The target was a SUKH-3 domain-containing protein from Actinomycetes.

Target sequence: MNDNRERPAIRRLRDSLTGVRRFEAGPMDLADACSQYSEAGYEVTPQIRTFLGDYGELTVTWMFRQSEVELTTSVEQALEFPARNVRIYAKRIGQPVLPVGIVFSTEDCVLLAENGDILIGGDAGIQRVANGFAEAVQALITGNWDKTFF

Starting binder sequence: SDIRALAPGKPPEEVEDVVRRLRRTVARLRAAGRGDDEIVDHLVLRFGYDFVPVDEDELVAALREEVA

All structures and effects described here were computed, and none was confirmed by experiment.

The first mutant carried p.Arg46His. In the starting design, Arg46 of the binder's second helix formed a salt bridge with target Asp108, packed against Ile120, Ala124 and Gln127, and hydrogen-bonded to Gln127 and the Gly125 backbone. The mutation was expected to lower affinity sharply, and no reliable complex was modelled. Histidine, being shorter and mostly uncharged, probably could not span this network. The starting design remained the running best, the parent of each mutant until outperformed.

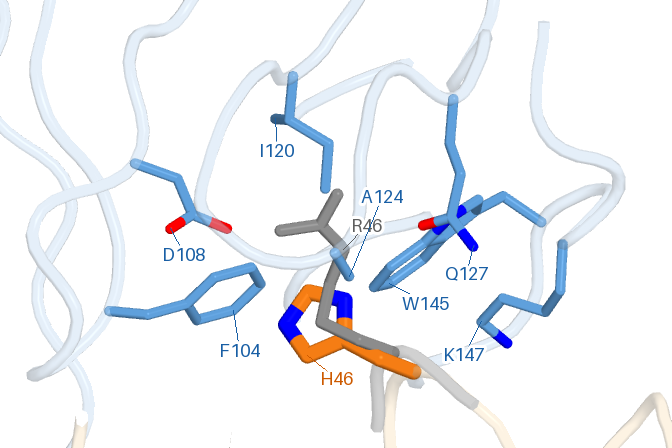
The site of p.Arg46His, with the old side chain in gray, the new one in orange and target residues, including Asp108, Ile120 and Gln127, in blue. In every panel, a dashed line is a polar contact in that particular model; the text counts only contacts that most of the models share.

In p.Arg34Gln + p.Phe47Lys, the binder gave up a loop arginine paired with target Glu107 and a second-helix phenylalanine resting on target Ala124 and Phe149. The running best was predicted to remain the better binder. Gln34 hydrogen-bonded to target Ser105, Lys47 touched only Phe149, and binder Arg21 lost its hydrogen bond to the Ala124 backbone. Either the missing salt bridge or a charge on a nonpolar patch could have been responsible.

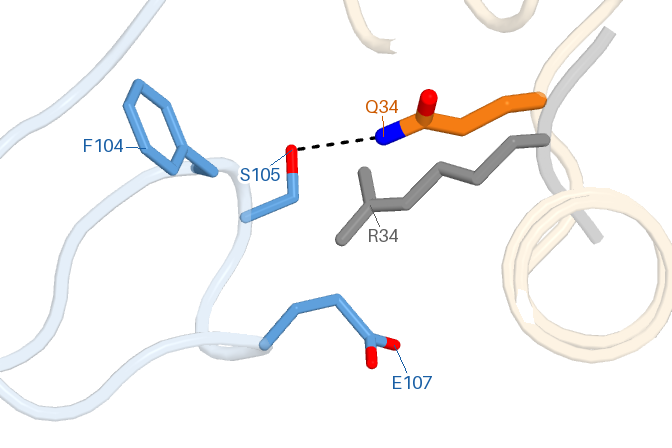
The p.Arg34Gln mutation beside target Phe104, Ser105 and Glu107.

The mutation p.Leu45Ala shortened a second-helix residue that lay against target Phe64, Gly143 and Trp145 and made a backbone hydrogen bond to Lys147. Predicted binding suffered severely, and the binder could not be placed with confidence. Since alanine retains the backbone groups, the likely cause was the loss of hydrophobic bulk against the target's aromatic rings.

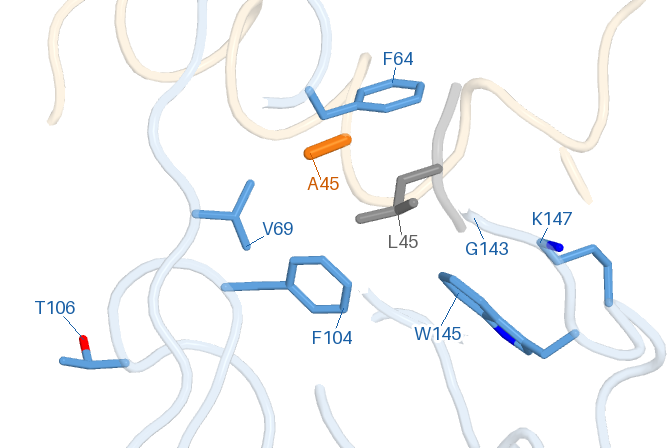
The p.Leu45Ala mutation among target Phe64, Phe104 and Trp145.

The pair p.Arg28His + p.Arg46Ala removed the salt bridge from the binder's first helix to target Asp123, together with the network around target Asp108. According to the prediction, this mutant bound far worse than the running best. It yielded no dependable structure. The earlier histidine result suggested that losing Arg46 was sufficient, although the two mutations were not separated.

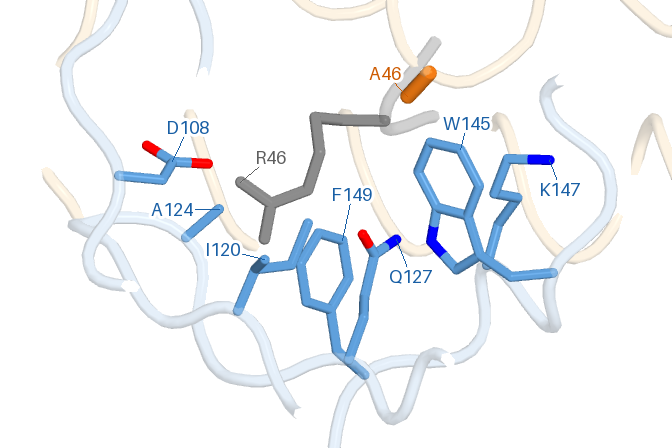
The p.Arg46Ala mutation near target Asp108, Ile120 and Gln127.

With p.Arg46Glu, the charge of the binder residue paired with target Asp108 was reversed. On this prediction, binding became much weaker, and no convincing arrangement of the chains emerged. A carboxylate here would presumably both forfeit the salt bridge and repel the nearby acidic residues.

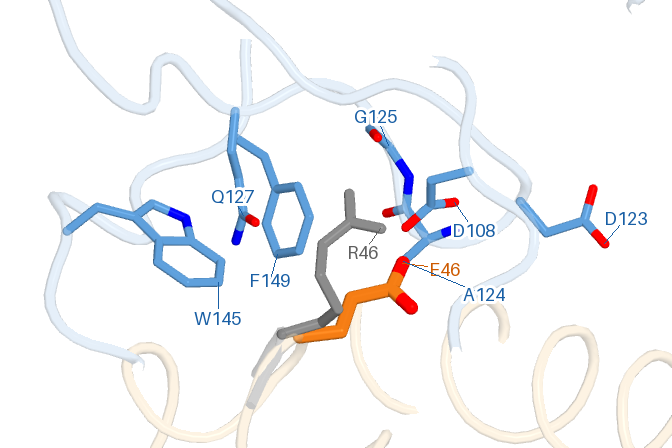
The p.Arg46Glu mutation, superposed on the earlier complex, near target Asp108, Asp123 and Gln127.

The next mutant, p.Arg21Lys + p.Asp41Glu, preserved both charges. Binder Arg21, in the first helix, had touched target Phe149 and hydrogen-bonded to the Ala124 backbone, while lying near the like charge of Arg92. Binder Asp41, in the second, had paired with target Arg65 and hydrogen-bonded to Ser67 and the backbone of Gln66 and Ser67. Modelled binding appeared greatly diminished, with no trustworthy complex. The extra methylene of glutamate may have pushed the carboxylate out of its closely fitted site, but a contribution from Lys21 could not be excluded.

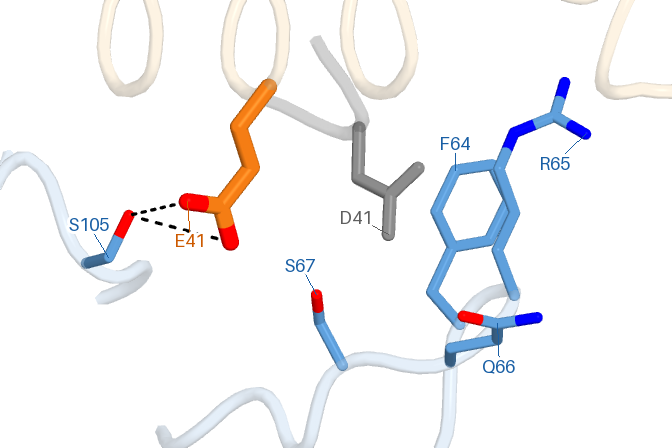
The p.Asp41Glu mutation beside target Arg65, Gln66 and Ser67.

In p.Arg28Met + p.Phe47Trp, the binder's partner for target Asp123 was neutralized and its ring on target Ala124 and Phe149 was enlarged. The pair was expected to leave affinity essentially intact and was not retained. Met28 still lay against Asp123, and Trp47 covered the same residues as before. Binder Arg46 gained target Phe149 while losing Ile120 and Gly125. The Arg28 salt bridge thus seemed dispensable in this context, and position 47 had room for a larger ring.

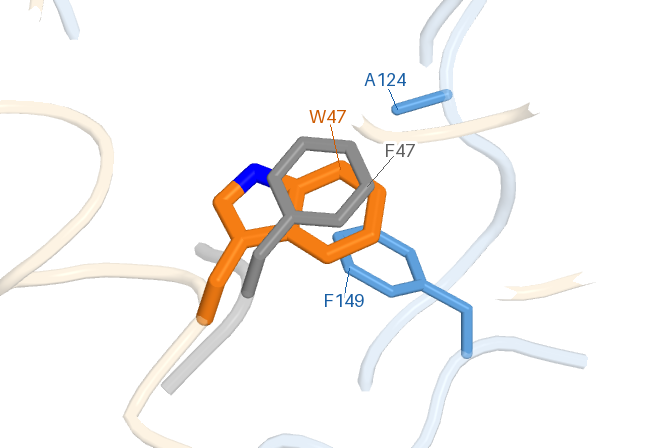
The p.Phe47Trp mutation against target Ala124 and Phe149.

The mutation p.Arg46Tyr put an aromatic residue where the binder's arginine had reached target Asp108, Ile120 and Gln127. The prediction left the running best as the better binder. Tyr46 did settle into the site, packing against target Phe104, Ile120 and Gln127 and hydrogen-bonding to Asp108. Its length and hydroxyl group probably recovered part of the arginine's role, making the penalty milder than for the earlier replacements, but it could not supply the salt bridge.

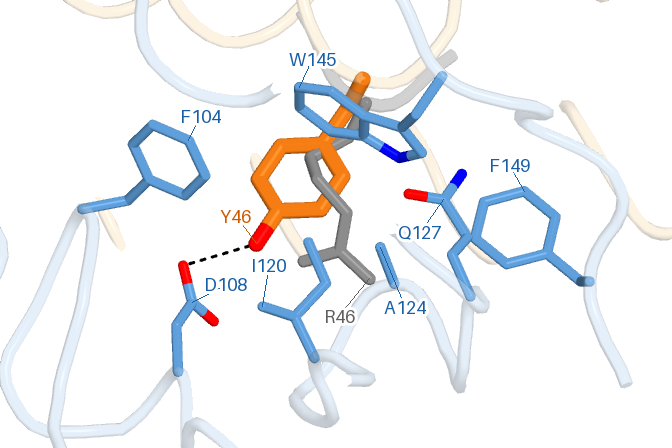
The p.Arg46Tyr mutation among target Phe104, Asp108, Ile120 and Gln127.

The mutant p.Leu29Phe + p.Tyr49Glu altered a first-helix leucine with no persistent target contact and a second-helix tyrosine that leaned on target Lys147. Predicted binding was largely unaffected, and neither mutation was kept. Neither new side chain engaged the target steadily, so Glu49 found no lasting partner in Lys147. The tyrosine's contact had apparently contributed little.

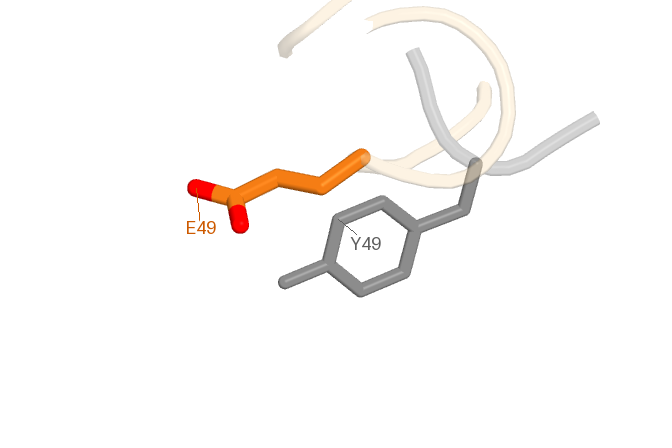
The p.Tyr49Glu mutation, with the old binder superposed on the new complex and no target residue near enough to draw.

With p.Arg46Asn, a short amide replaced the binder side chain that bridged to target Asp108 and packed on Ile120. This mutant was predicted to bind far worse than the running best, and its position on the target was left unresolved. Hydrogen-bonding capacity alone seemed inadequate without reach or positive charge.

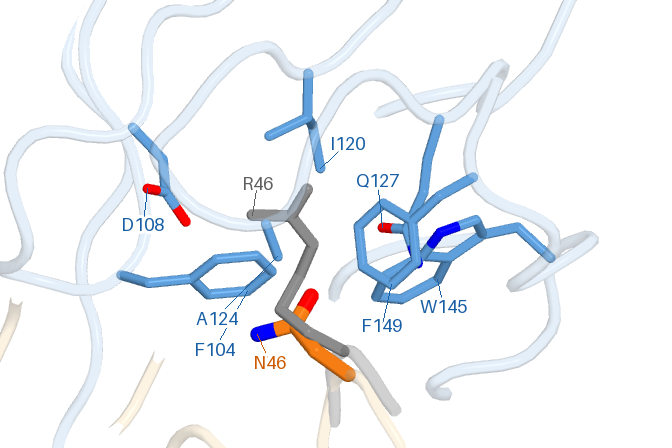
The p.Arg46Asn mutation near target Asp108, Ile120 and Gln127.

The mutation p.Asp50Ser affected a residue of the binder's second helix that only grazed target Phe149. It made no appreciable difference to predicted binding and was set aside. Ser50 brushed target Lys147 and Phe149, while binder Arg28 gained a salt bridge to Asp108. Removing the charge without adding a substantial contact at this position apparently achieved little.

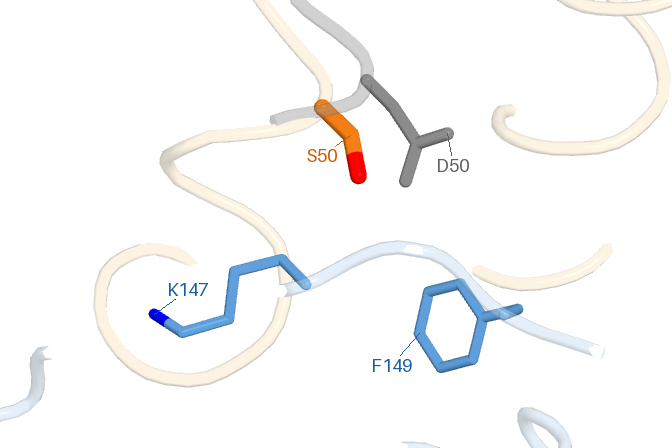
The p.Asp50Ser mutation near target Lys147 and Phe149.

In p.Arg46Lys, the binder kept a positive charge opposite target Asp108 but lost the guanidinium group of a residue also bonded to Gly125 and Gln127. Binding appeared greatly diminished in the prediction, which produced no credible complex. Charge alone was therefore insufficient. Together with the tyrosine result, this suggested a need for a long side chain with a flat, hydrogen-bonding end, which arginine combines with a charge.

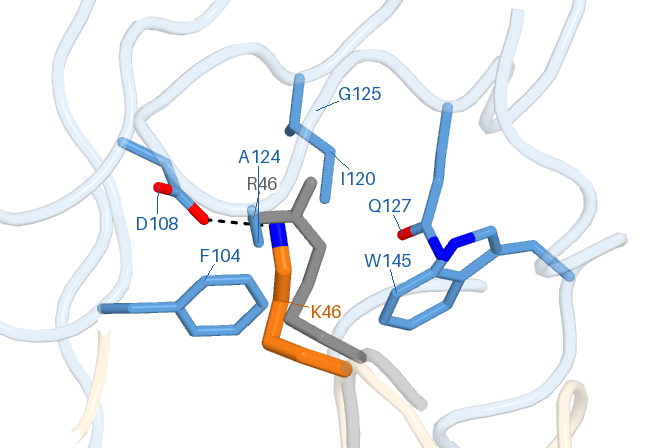
The p.Arg46Lys mutation among target Asp108, Gly125 and Gln127.

The mutation p.Arg21Gln neutralized the binder residue that touched target Ala124 and Phe149 and lay near Arg92. It was expected to leave affinity about the same and was not adopted. Gln21 only skimmed target Asp123 and Ala124, and binder Arg24 lost its hydrogen bond to the Asp123 backbone. These contacts seemed to be of little importance, which made Asp41 the likelier source of the penalty in p.Arg21Lys + p.Asp41Glu.

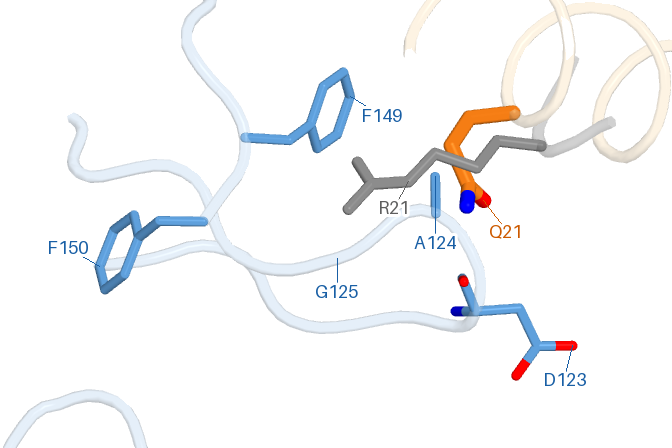
The p.Arg21Gln mutation beside target Asp123, Ala124 and Phe149.

The pair p.Glu38Asp + p.Glu56Tyr changed a second-helix residue in marginal contact with target Ser67 and Ser105, and a third-helix residue salt-bridged to target Arg65. The mutant was predicted to match the running best, which stayed in place. The binder shifted, leaving Asp38 without a steady partner and Tyr56 against target Arg65 and Gln66. Binder Asp41 also lost its salt bridge to Arg65. New packing, including binder Tyr49 on target Phe64 and His42 on Glu107, may have compensated.

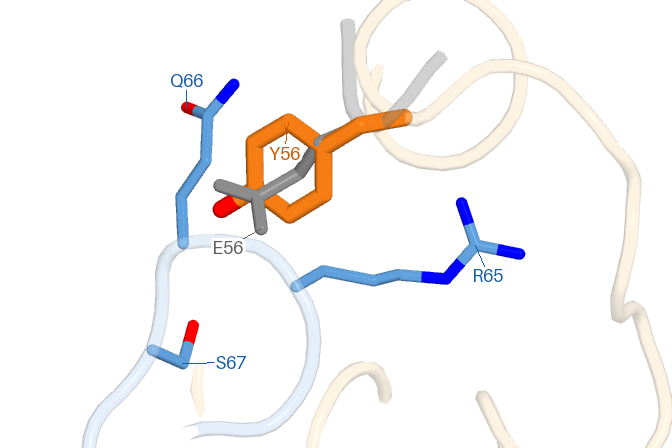
The p.Glu56Tyr mutation near target Arg65, Gln66 and Ser67, with the old binder superposed on the new complex.

With p.Arg21Glu, an acid replaced the binder arginine that contacted target Ala124 and Phe149 near Arg92. Predicted binding suffered, and the mutation was discarded. Glu21 made no stable contact, even with Arg92, and binder Arg24 again lost its bond to target Asp123. Because glutamine had shed similar contacts without penalty, the negative charge, possibly repelled by Asp123, was the more plausible cause.

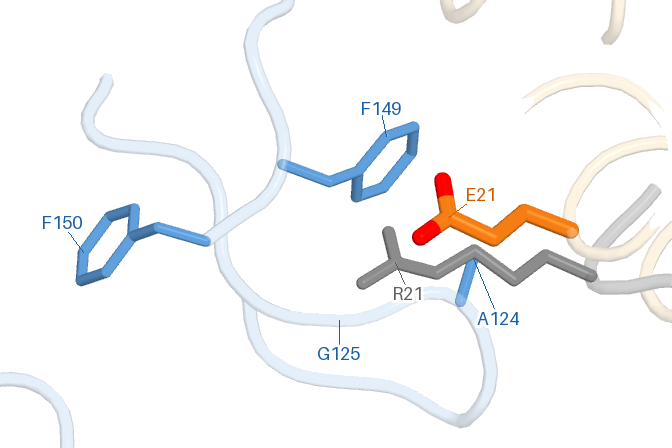
The p.Arg21Glu mutation near target Ala124, Gly125 and Phe149.

The mutant p.Arg34Tyr + p.Asp41Phe placed aromatic rings at the binder positions that had paired with target Glu107 and with the Arg65 to Ser67 segment. According to the prediction, it bound far worse than the running best, and no well-defined complex formed. Phenylalanine is bulky and cannot reproduce the aspartate's hydrogen bonds, which again implicated position 41, although the effect of Tyr34 was not isolated.

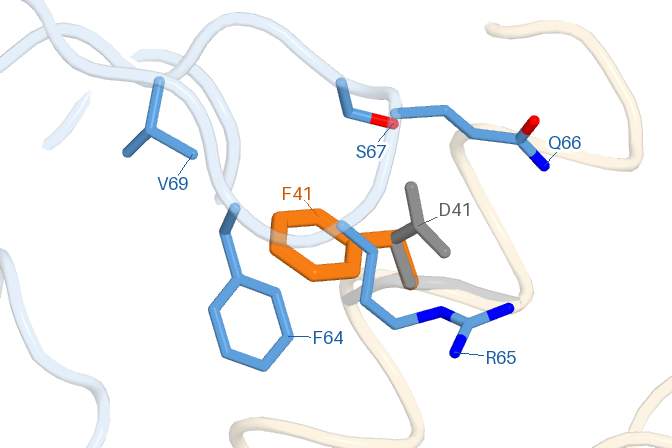
The p.Asp41Phe mutation, superposed on the earlier complex, beside target Arg65, Gln66 and Ser67.

In p.His42Leu + p.Tyr49Phe, both mutations lay in the binder's second helix, where the histidine had scarcely reached target Asp108 and the tyrosine had rested on Lys147. On this prediction, binding became stronger, and the mutant became the running best. Leu42 lightly touched target Val69 and Phe104, whereas Phe49 had no consistent contact. A leucine may have suited those nonpolar neighbours, but such sparse contacts did not explain the gain, and neither mutation could be credited alone.

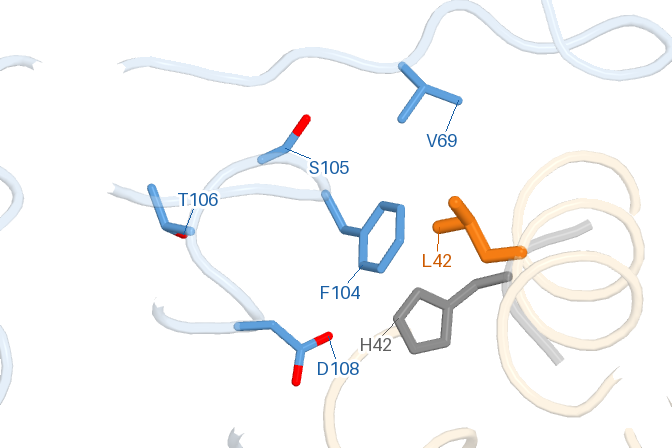
The p.His42Leu mutation near target Val69, Phe104 and Asp108.

On that background, p.Asp50Leu replaced a binder aspartate that now lay close to the like charge of target Asp146. Modelled binding appeared enhanced, and this mutant became the running best in turn. The binder moved, and Leu50 packed against target Ala124. Binder Arg46 gained a salt bridge to Glu107 while leaving Ile120, and binder Asp41 reached Phe64. Relief of repulsion may have helped, but serine had made no difference in the earlier background, so the added hydrophobic contact and repositioning probably mattered too.

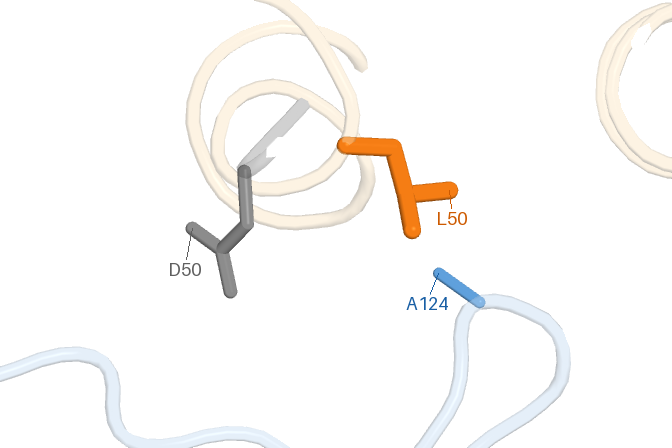
The p.Asp50Leu mutation beside target Ala124, with the old binder superposed on the new complex.

The mutation p.Thr25Ile was then made in the binder's first helix, where the threonine lay just within reach of target Glu107 and Asp123. It was expected to lower affinity markedly and was not carried forward. The binder shifted as Ile25 and Arg21 packed on target Ala124, while binder Asp37, Asp41 and Leu42 lost their packing on target Gln66, Phe64 and Phe104, respectively. The larger, nonpolar side chain may have drawn the first helix toward Ala124 at the expense of the second helix's fit.

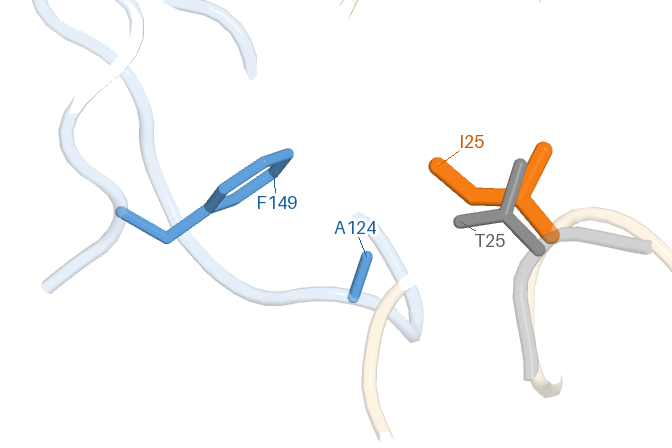
The p.Thr25Ile mutation near target Ala124 and Phe149, with the old binder superposed on the new complex.

The best design overall therefore carried p.His42Leu + p.Tyr49Phe + p.Asp50Leu. It was predicted to bind far better than the starting design, with a confidently modelled interface.

Final binder sequence: SDIRALAPGKPPEEVEDVVRRLRRTVARLRAAGRGDDEIVDLLVLRFGFLFVPVDEDELVAALREEVA

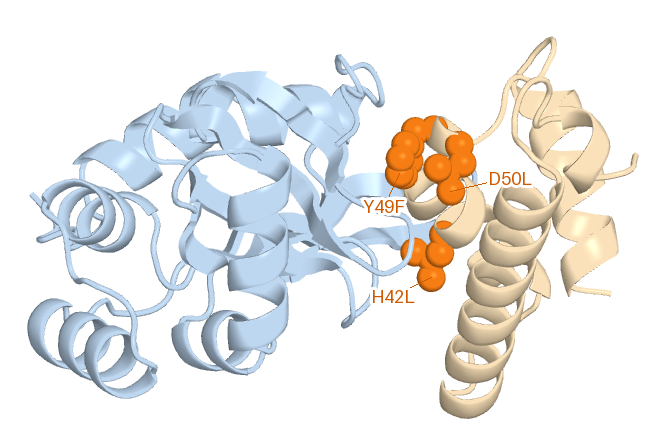
The final complex, with the target in pale blue, the binder in pale orange and the side chains that differ from the starting design as orange spheres.

Taken together, the predictions favored a binder anchored by its second helix. Position 46 called for arginine, which in the final complex paired with target Glu107 and Asp108, hydrogen-bonded to Ser105 and lay against Phe104. Position 45 needed hydrophobic bulk, supplied by leucine against target Phe64 and Phe104. Position 41 appeared to need a short acid fitted to target Arg65, Gln66 and Ser67, although it was only mutated alongside other positions.

Around these anchors, the predictions favored nonpolar side chains. In the final model, binder Leu42 met target Phe104, Val44 met Phe64, and Phe47 and Leu50 covered Ala124. Binder Phe49, which had lacked a steady contact when introduced, lay against target Ala124, Gly125, Gln127, Lys147 and Phe149. The salt bridges from binder positions 28 and 56 seemed more replaceable, and position 21 accepted a neutral amide.

The changes to avoid, on these predictions, were any tested replacement of binder Arg46, even lysine, as well as alanine at 45, an acid at 21 and isoleucine at 25. With less certainty, the predictions also disfavored larger residues at 41 and the loss of Arg34 combined with a lysine at 47.